# Designing a nanobody against the toxin RelE

The target is the addiction module toxin RelE from Cytophagia.

Target sequence: MNFNVRATLGFKRQLKKIVKKHPDMKGQIDKLIDVLTIEPSMGTPLGKDCFKIRLAIPSKNKGKSGGARVITHVKVLGEVVFLLSIYDKSEQDSVTDATLDTWIEDLSE

Starting nanobody, numbered sequentially along the chain: DVQLQASGGGSVQAGGSLRLSCVASQNVSSFLSMGWYRQVPGSQRERVALIANGLAFYAGSVEGRFTISRDNAKNSIYLQMNNLKPEDSAVYYCRALDSRIYWGQGTQVTVSS

In silico complex, binder last:
Amino acid sequence: MNFNVRATLGFKRQLKKIVKKHPDMKGQIDKLIDVLTIEPSMGTPLGKDCFKIRLAIPSKNKGKSGGARVITHVKVLGEVVFLLSIYDKSEQDSVTDATLDTWIEDLSE
Amino acid sequence: DVQLQASGGGSVQAGGSLRLSCVASQNVSSFLSMGWYRQVPGSQRERVALIANGLAFYAGSVEGRFTISRDNAKNSIYLQMNNLKPEDSAVYYCRALDSRIYWGQGTQVTVSS
């Protein structure tokens, strides 16, 4: 069973900023999207059917910061995974529940 | 039909290391994903590590300690387990996915404190 993967406008804006600094992240995201179509619930659960996925930034030094984080929301009944956010862990801490609520509410529209 | 043979389990003291191997009856590169799962009696199998499309993913409880890898020449995937803890004790299963899910026979890992 394959899930559809959809990126929000917010995710696309954040990805554009990261790809400007790390052009090879585009390929990493393309690979992650392929994985999510068959493994939609991967990552660390954040609650609210959201997950945090750790993704390497290939151009960074080994052993640094741990790369990028991708936040997803899975709608099982709709067979869709939303890409909500992507950020460099060295530039941003975790995501709050209030922020997750805002992102999920925006999907309804 | 696809066959997966897991091996490399055993008994080790906390802080020790083990390397699990899973040999497939077909090219491991032909699967959409492969991974390692573990199960303690009375619980559901939990995902430990996944390799798919050139990316590796780990459960939070094992990240930094376990490494999944693939060797296409030997039709195998591996799980290098370092700094083992008693809570890592379980039966470990190799899993492969294409249009179907395939499971290997389990290999027991026992970590004593």

All structures and binding outcomes described here are computed rather than measured.

## The binder's CDR1 and CDR2 loops

The first mutant carries L32K in the binder's CDR1, and its predicted affinity is far higher than the starting design's. The start has no reliable placement on the target, whereas the mutant settles with K32 against I38 of a target helix. Lysine's carbon chain can plausibly cover a hydrophobic side chain while its charged tip stays in water. This mutant becomes the incumbent, the best design so far.

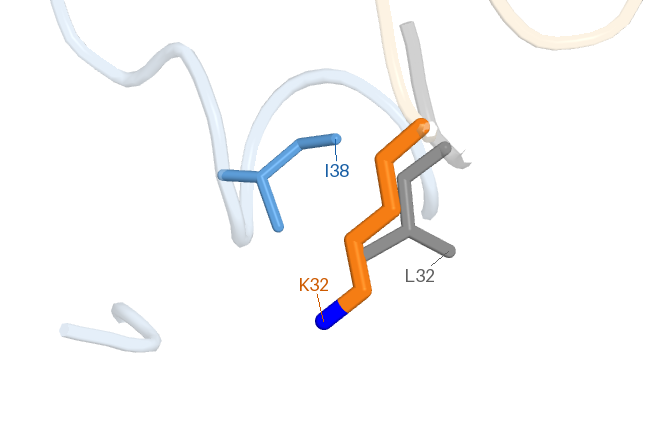
L32K beside target I38, with the old side chain in gray, the new one in orange and target residues in blue. Each close-up shows one of several predicted models, with close polar atoms joined by dashes; the text follows the consensus of the predictions, so the two can differ.

Adding N53Y in CDR2 makes predicted affinity higher again. The asparagine touches target K31 and hydrogen-bonds to its backbone; the tyrosine instead lies across D34, V35 and I38 on the helix. Elsewhere, binder L50 gains contact with target M42, and binder A52 leaves target V35. Broad coverage by a ring seems to outweigh the lost hydrogen bond, and Y53 is carried forward.

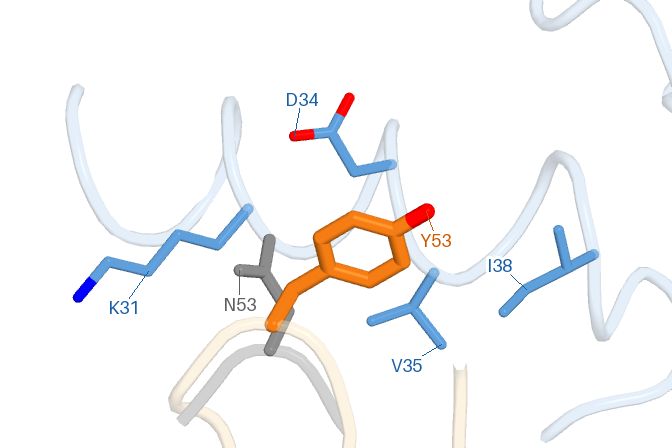
N53Y with target K31, D34, V35 and I38.

With K32Y, predicted affinity is far lower than the incumbent's. The lysine rests on target I38, but the tyrosine mutant cannot be placed reliably. A rigid, uncharged ring apparently cannot stand in for the flexible, charged chain, so K32 stays.

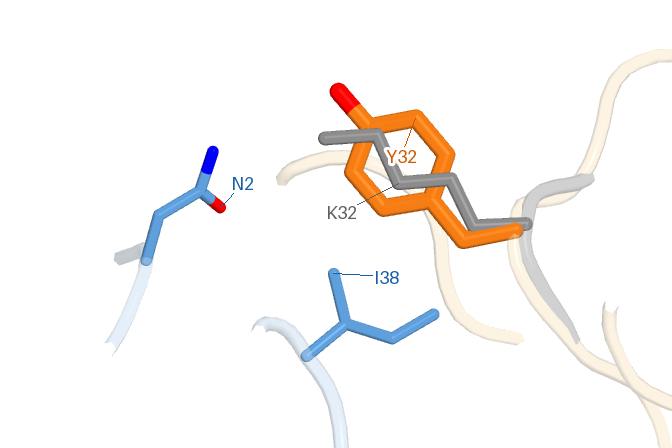
K32Y laid onto the earlier design's pose, with target N2 and I38.

Y53K gives lower predicted affinity. Lysine keeps the tyrosine's contacts with target D34 and V35 but misses I38, and forms no salt bridge with D34. Binder A52 returns to target V35, while binder L50 loses target M42. The narrower side chain probably covers the helix less well, and Y53 remains.

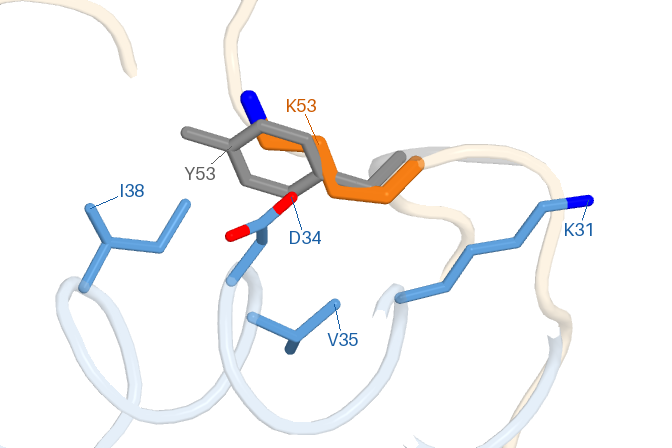
Y53K with target K31, D34, V35 and I38.

Changing the binder's CDR2 by L55F leaves predicted affinity far lower. The leucine nestles against K31 and L32 of the target helix, and with phenylalanine no dependable binding arrangement emerges. Both side chains are hydrophobic, which suggests a problem of size or shape.

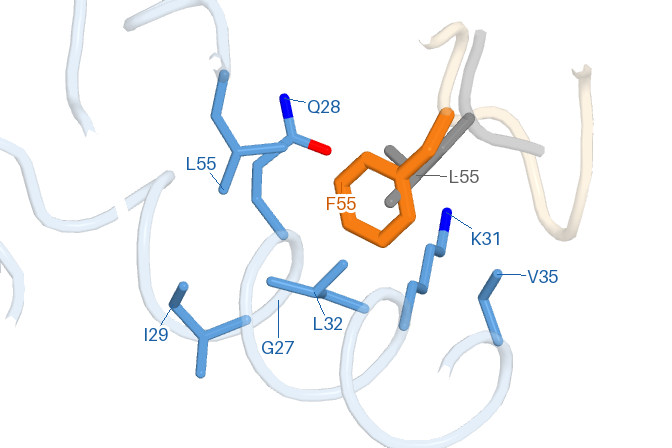
L55F among target Q28, K31, L32, V35, L55 and their neighbors.

## Binder position 50 and the target loop

Predicted affinity is far lower for L50P, at the start of CDR2. In the incumbent, the leucine touches E39 and M42 in a target loop; the proline mutant has no well-defined position on the target. Proline restricts the backbone and lacks an amide hydrogen, so it may distort the strand leading into CDR2.

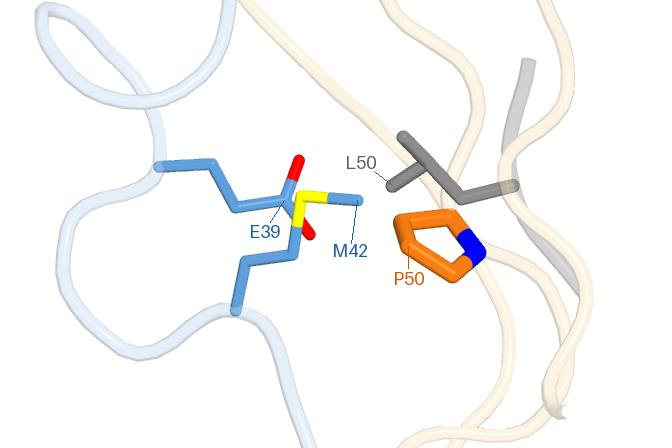
L50P with target E39 and M42.

L50V, at the same position, yields higher predicted affinity. Valine keeps the contact with target M42 and gives up the one with E39. It suits a strand backbone, and its shorter side chain may leave more room for polar partners around the glutamate, though the contacts alone do not establish this. The new incumbent carries K32, V50 and Y53.

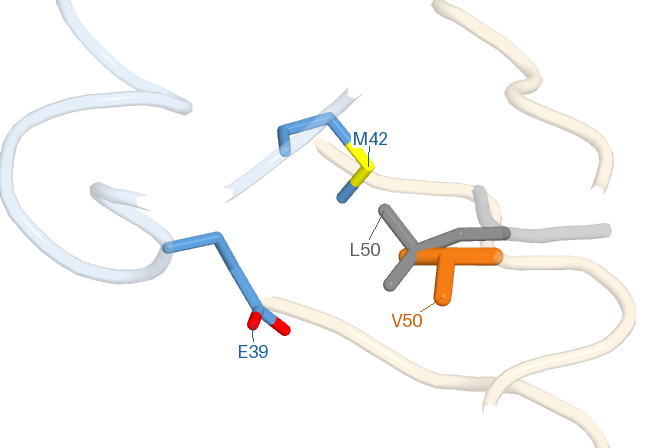
L50V with target E39 and M42.

## The helix face and target E39

K32L restores the original CDR1 residue, and predicted affinity is far lower. Replacing the lysine that lies against target I38 leaves the binder's placement uncertain once more. Even with V50 and Y53 present, the design still depends on K32.

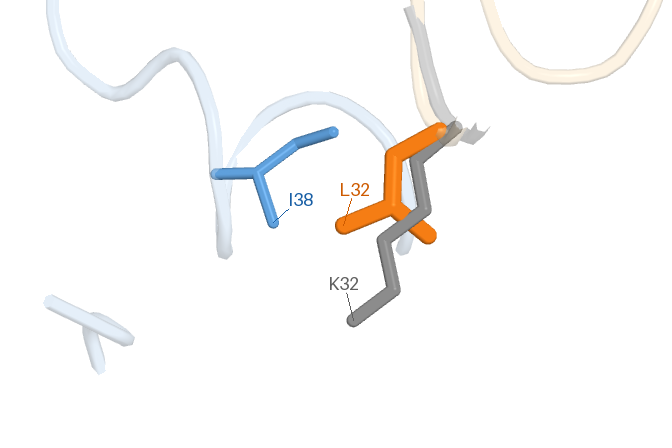
K32L laid onto the earlier design's pose, with target I38.

When L55F is tried on the current incumbent, predicted affinity is again far lower. Binder L55 now touches the target's own L55, on a strand, as well as target K31 and L32. The phenylalanine mutant still finds no convincing fit, so V50 has not made the ring acceptable.

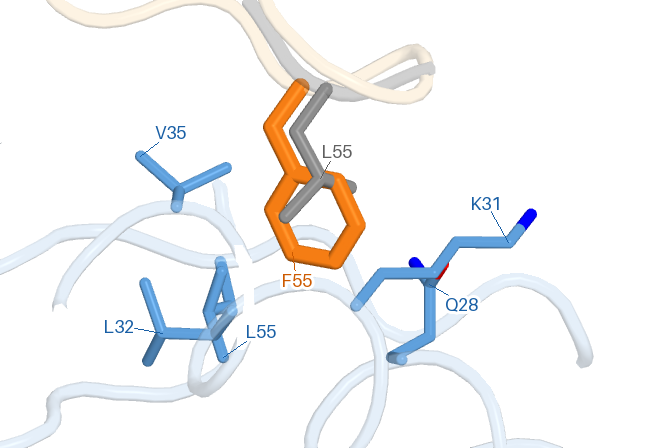
L55F with target Q28, K31, L32, V35 and L55.

The CDR1 change S33V results in far lower predicted affinity. The serine hydrogen-bonds to target E39, and the valine mutant cannot be positioned with confidence. Valine has no hydroxyl to offer and would put a greasy group beside a carboxylate, a likely reason for the loss.

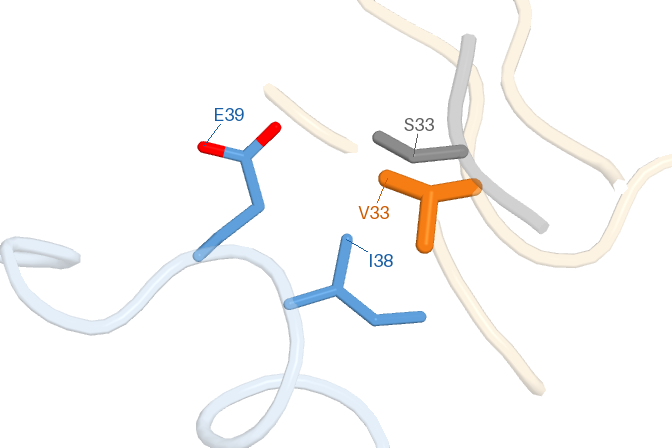
S33V with target I38 and E39.

For Y53V, predicted affinity is far lower. Valine still touches target D34 and V35 but, unlike tyrosine, falls short of I38, supporting the idea that this position needs reach and breadth. Lysine touched the same target residues at a smaller cost, a difference the contacts do not explain.

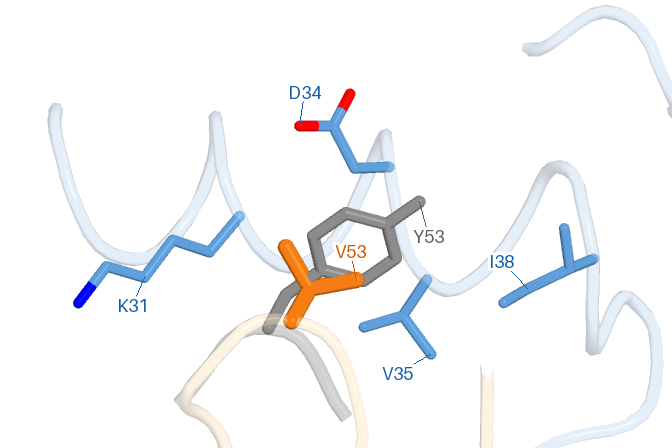
Y53V with target K31, D34, V35 and I38.

The S33H mutant also has far lower predicted affinity. It replaces the serine that bonds to target E39, and no trustworthy complex results. Histidine can donate a hydrogen bond, so polarity alone seems insufficient. Taken with valine, this suggests a need for serine's small size and well-placed hydroxyl.

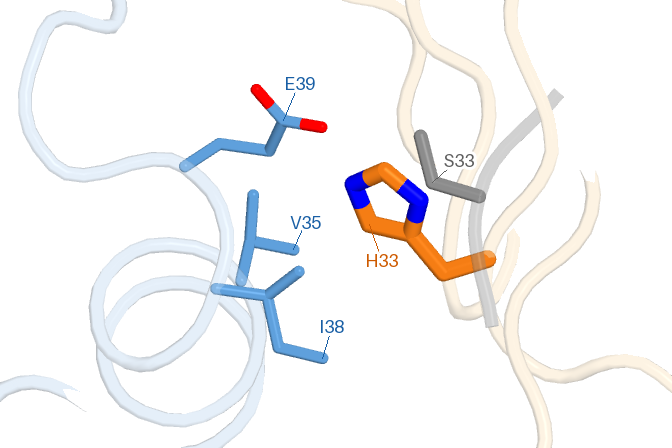
S33H with target V35, I38 and E39.

## The hydrophobic patch and its margins

L55W leads to far lower predicted affinity. The binder's leucine fits against target K31, L32 and L55, whereas tryptophan leaves the docking unresolved. As with phenylalanine, the ring is probably too bulky for this spot between helix and strand.

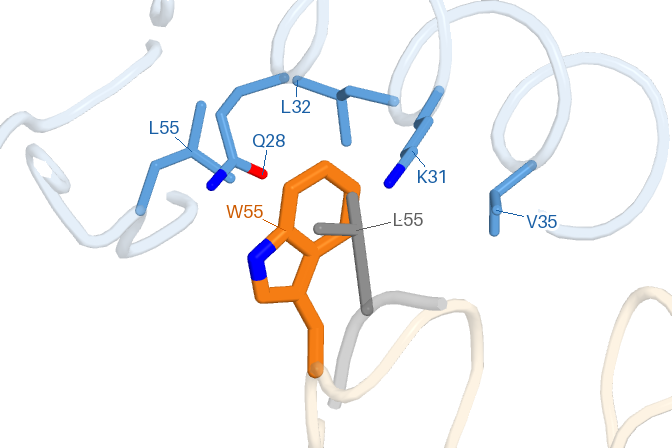
L55W with target Q28, K31, L32, V35 and L55.

After F57G in CDR2, predicted affinity is far lower. The phenylalanine spans target L32 and V35 on the helix, M42 in the loop and I53 on a strand. Glycine leaves nothing to cover this hydrophobic patch and also loosens the backbone. Either effect could explain why the mutant has no settled position.

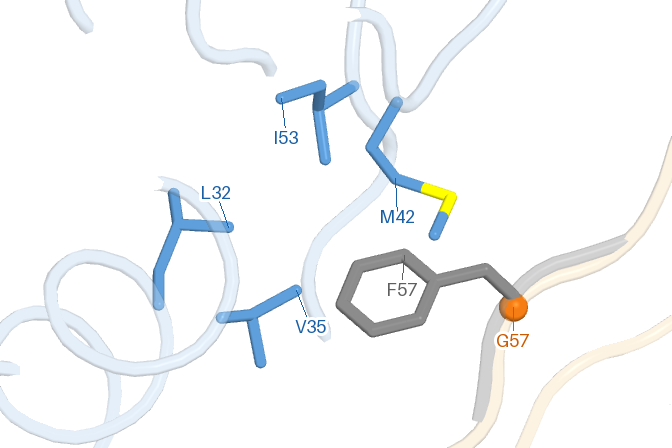
F57G laid onto the earlier design's pose, with target L32, V35, M42 and I53.

Predicted affinity is far lower with L55Y too. Leucine's fit against target K31, L32 and L55 gives way to an uncertain placement. Phenylalanine, tryptophan and tyrosine all fare alike, pointing to a site that accepts a compact branched chain more readily than a ring.

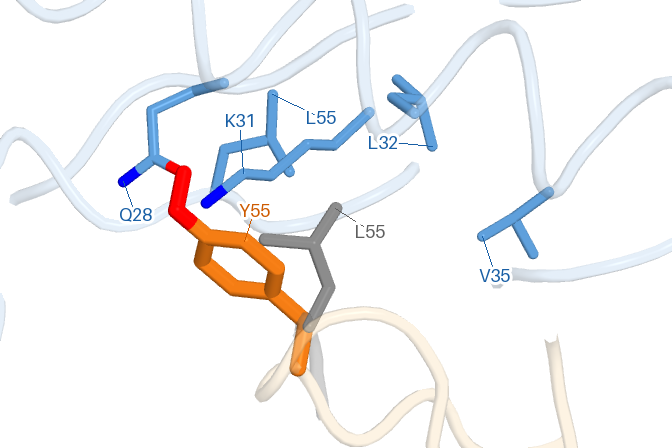
L55Y with target Q28, K31, L32, V35 and L55.

K32F in CDR1 makes predicted affinity far lower. Lysine lies against target I38, but the phenylalanine mutant has no reliable binding mode. Since leucine and tyrosine also lose here, lysine's charge or flexibility probably matters. Its contact with I38 does not by itself explain the preference, and it makes no salt bridge to the target.

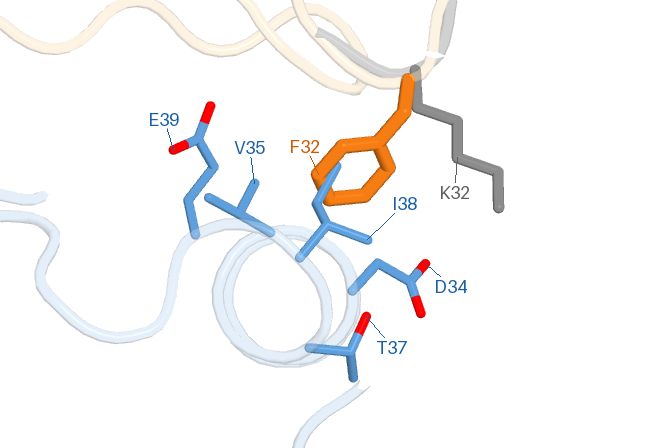
K32F laid onto the earlier design's pose, with target D34, V35, T37, I38 and E39.

## The assembled interface

The best design overall combines L32K, L50V and N53Y. Its predicted affinity is far higher than the start's, and its interface is modelled with confidence.

Final sequence: DVQLQASGGGSVQAGGSLRLSCVASQNVSSFKSMGWYRQVPGSQRERVAVIAYGLAFYAGSVEGRFTISRDNAKNSIYLQMNNLKPEDSAVYYCRALDSRIYWGQGTQVTVSS

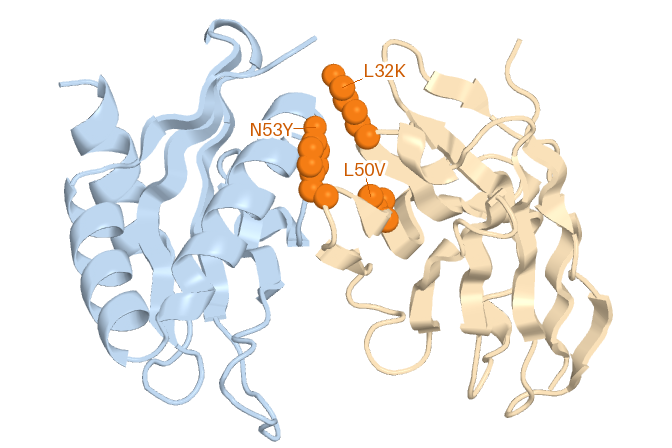
The final complex, with the target in pale blue, the binder in pale orange and side chains that differ from the start as orange spheres.

## What this target wants from a binder

The predictions favor a binder that covers the target helix from K31 to I38 and the neighboring hydrophobic residues M42, I53 and L55. On the binder, that means a broad ring at 53, as tyrosine provides, leucine at 55 and phenylalanine at 57. Position 32 favors lysine beside target I38, and position 50 favors valine against target M42.

Polar contacts complete the modelled site. Binder S33 hydrogen-bonds to target E39, and the predictions favor keeping this small hydroxyl side chain. In CDR3, R95 forms a salt bridge with that same glutamate, and L97 touches target I38. From the framework, E63 pairs with target R54, while R47 hydrogen-bonds to the backbone of target S41 and leans on M42. These CDR3 and framework residues were never changed, so their importance is untested.

At binder positions, the predictions argue against leucine, phenylalanine or tyrosine at 32, valine or histidine at 33, proline at 50, lysine or valine at 53, aromatic rings at 55 and glycine at 57. Extra hydrophobic bulk appears to help only where the target offers a surface shaped to receive it.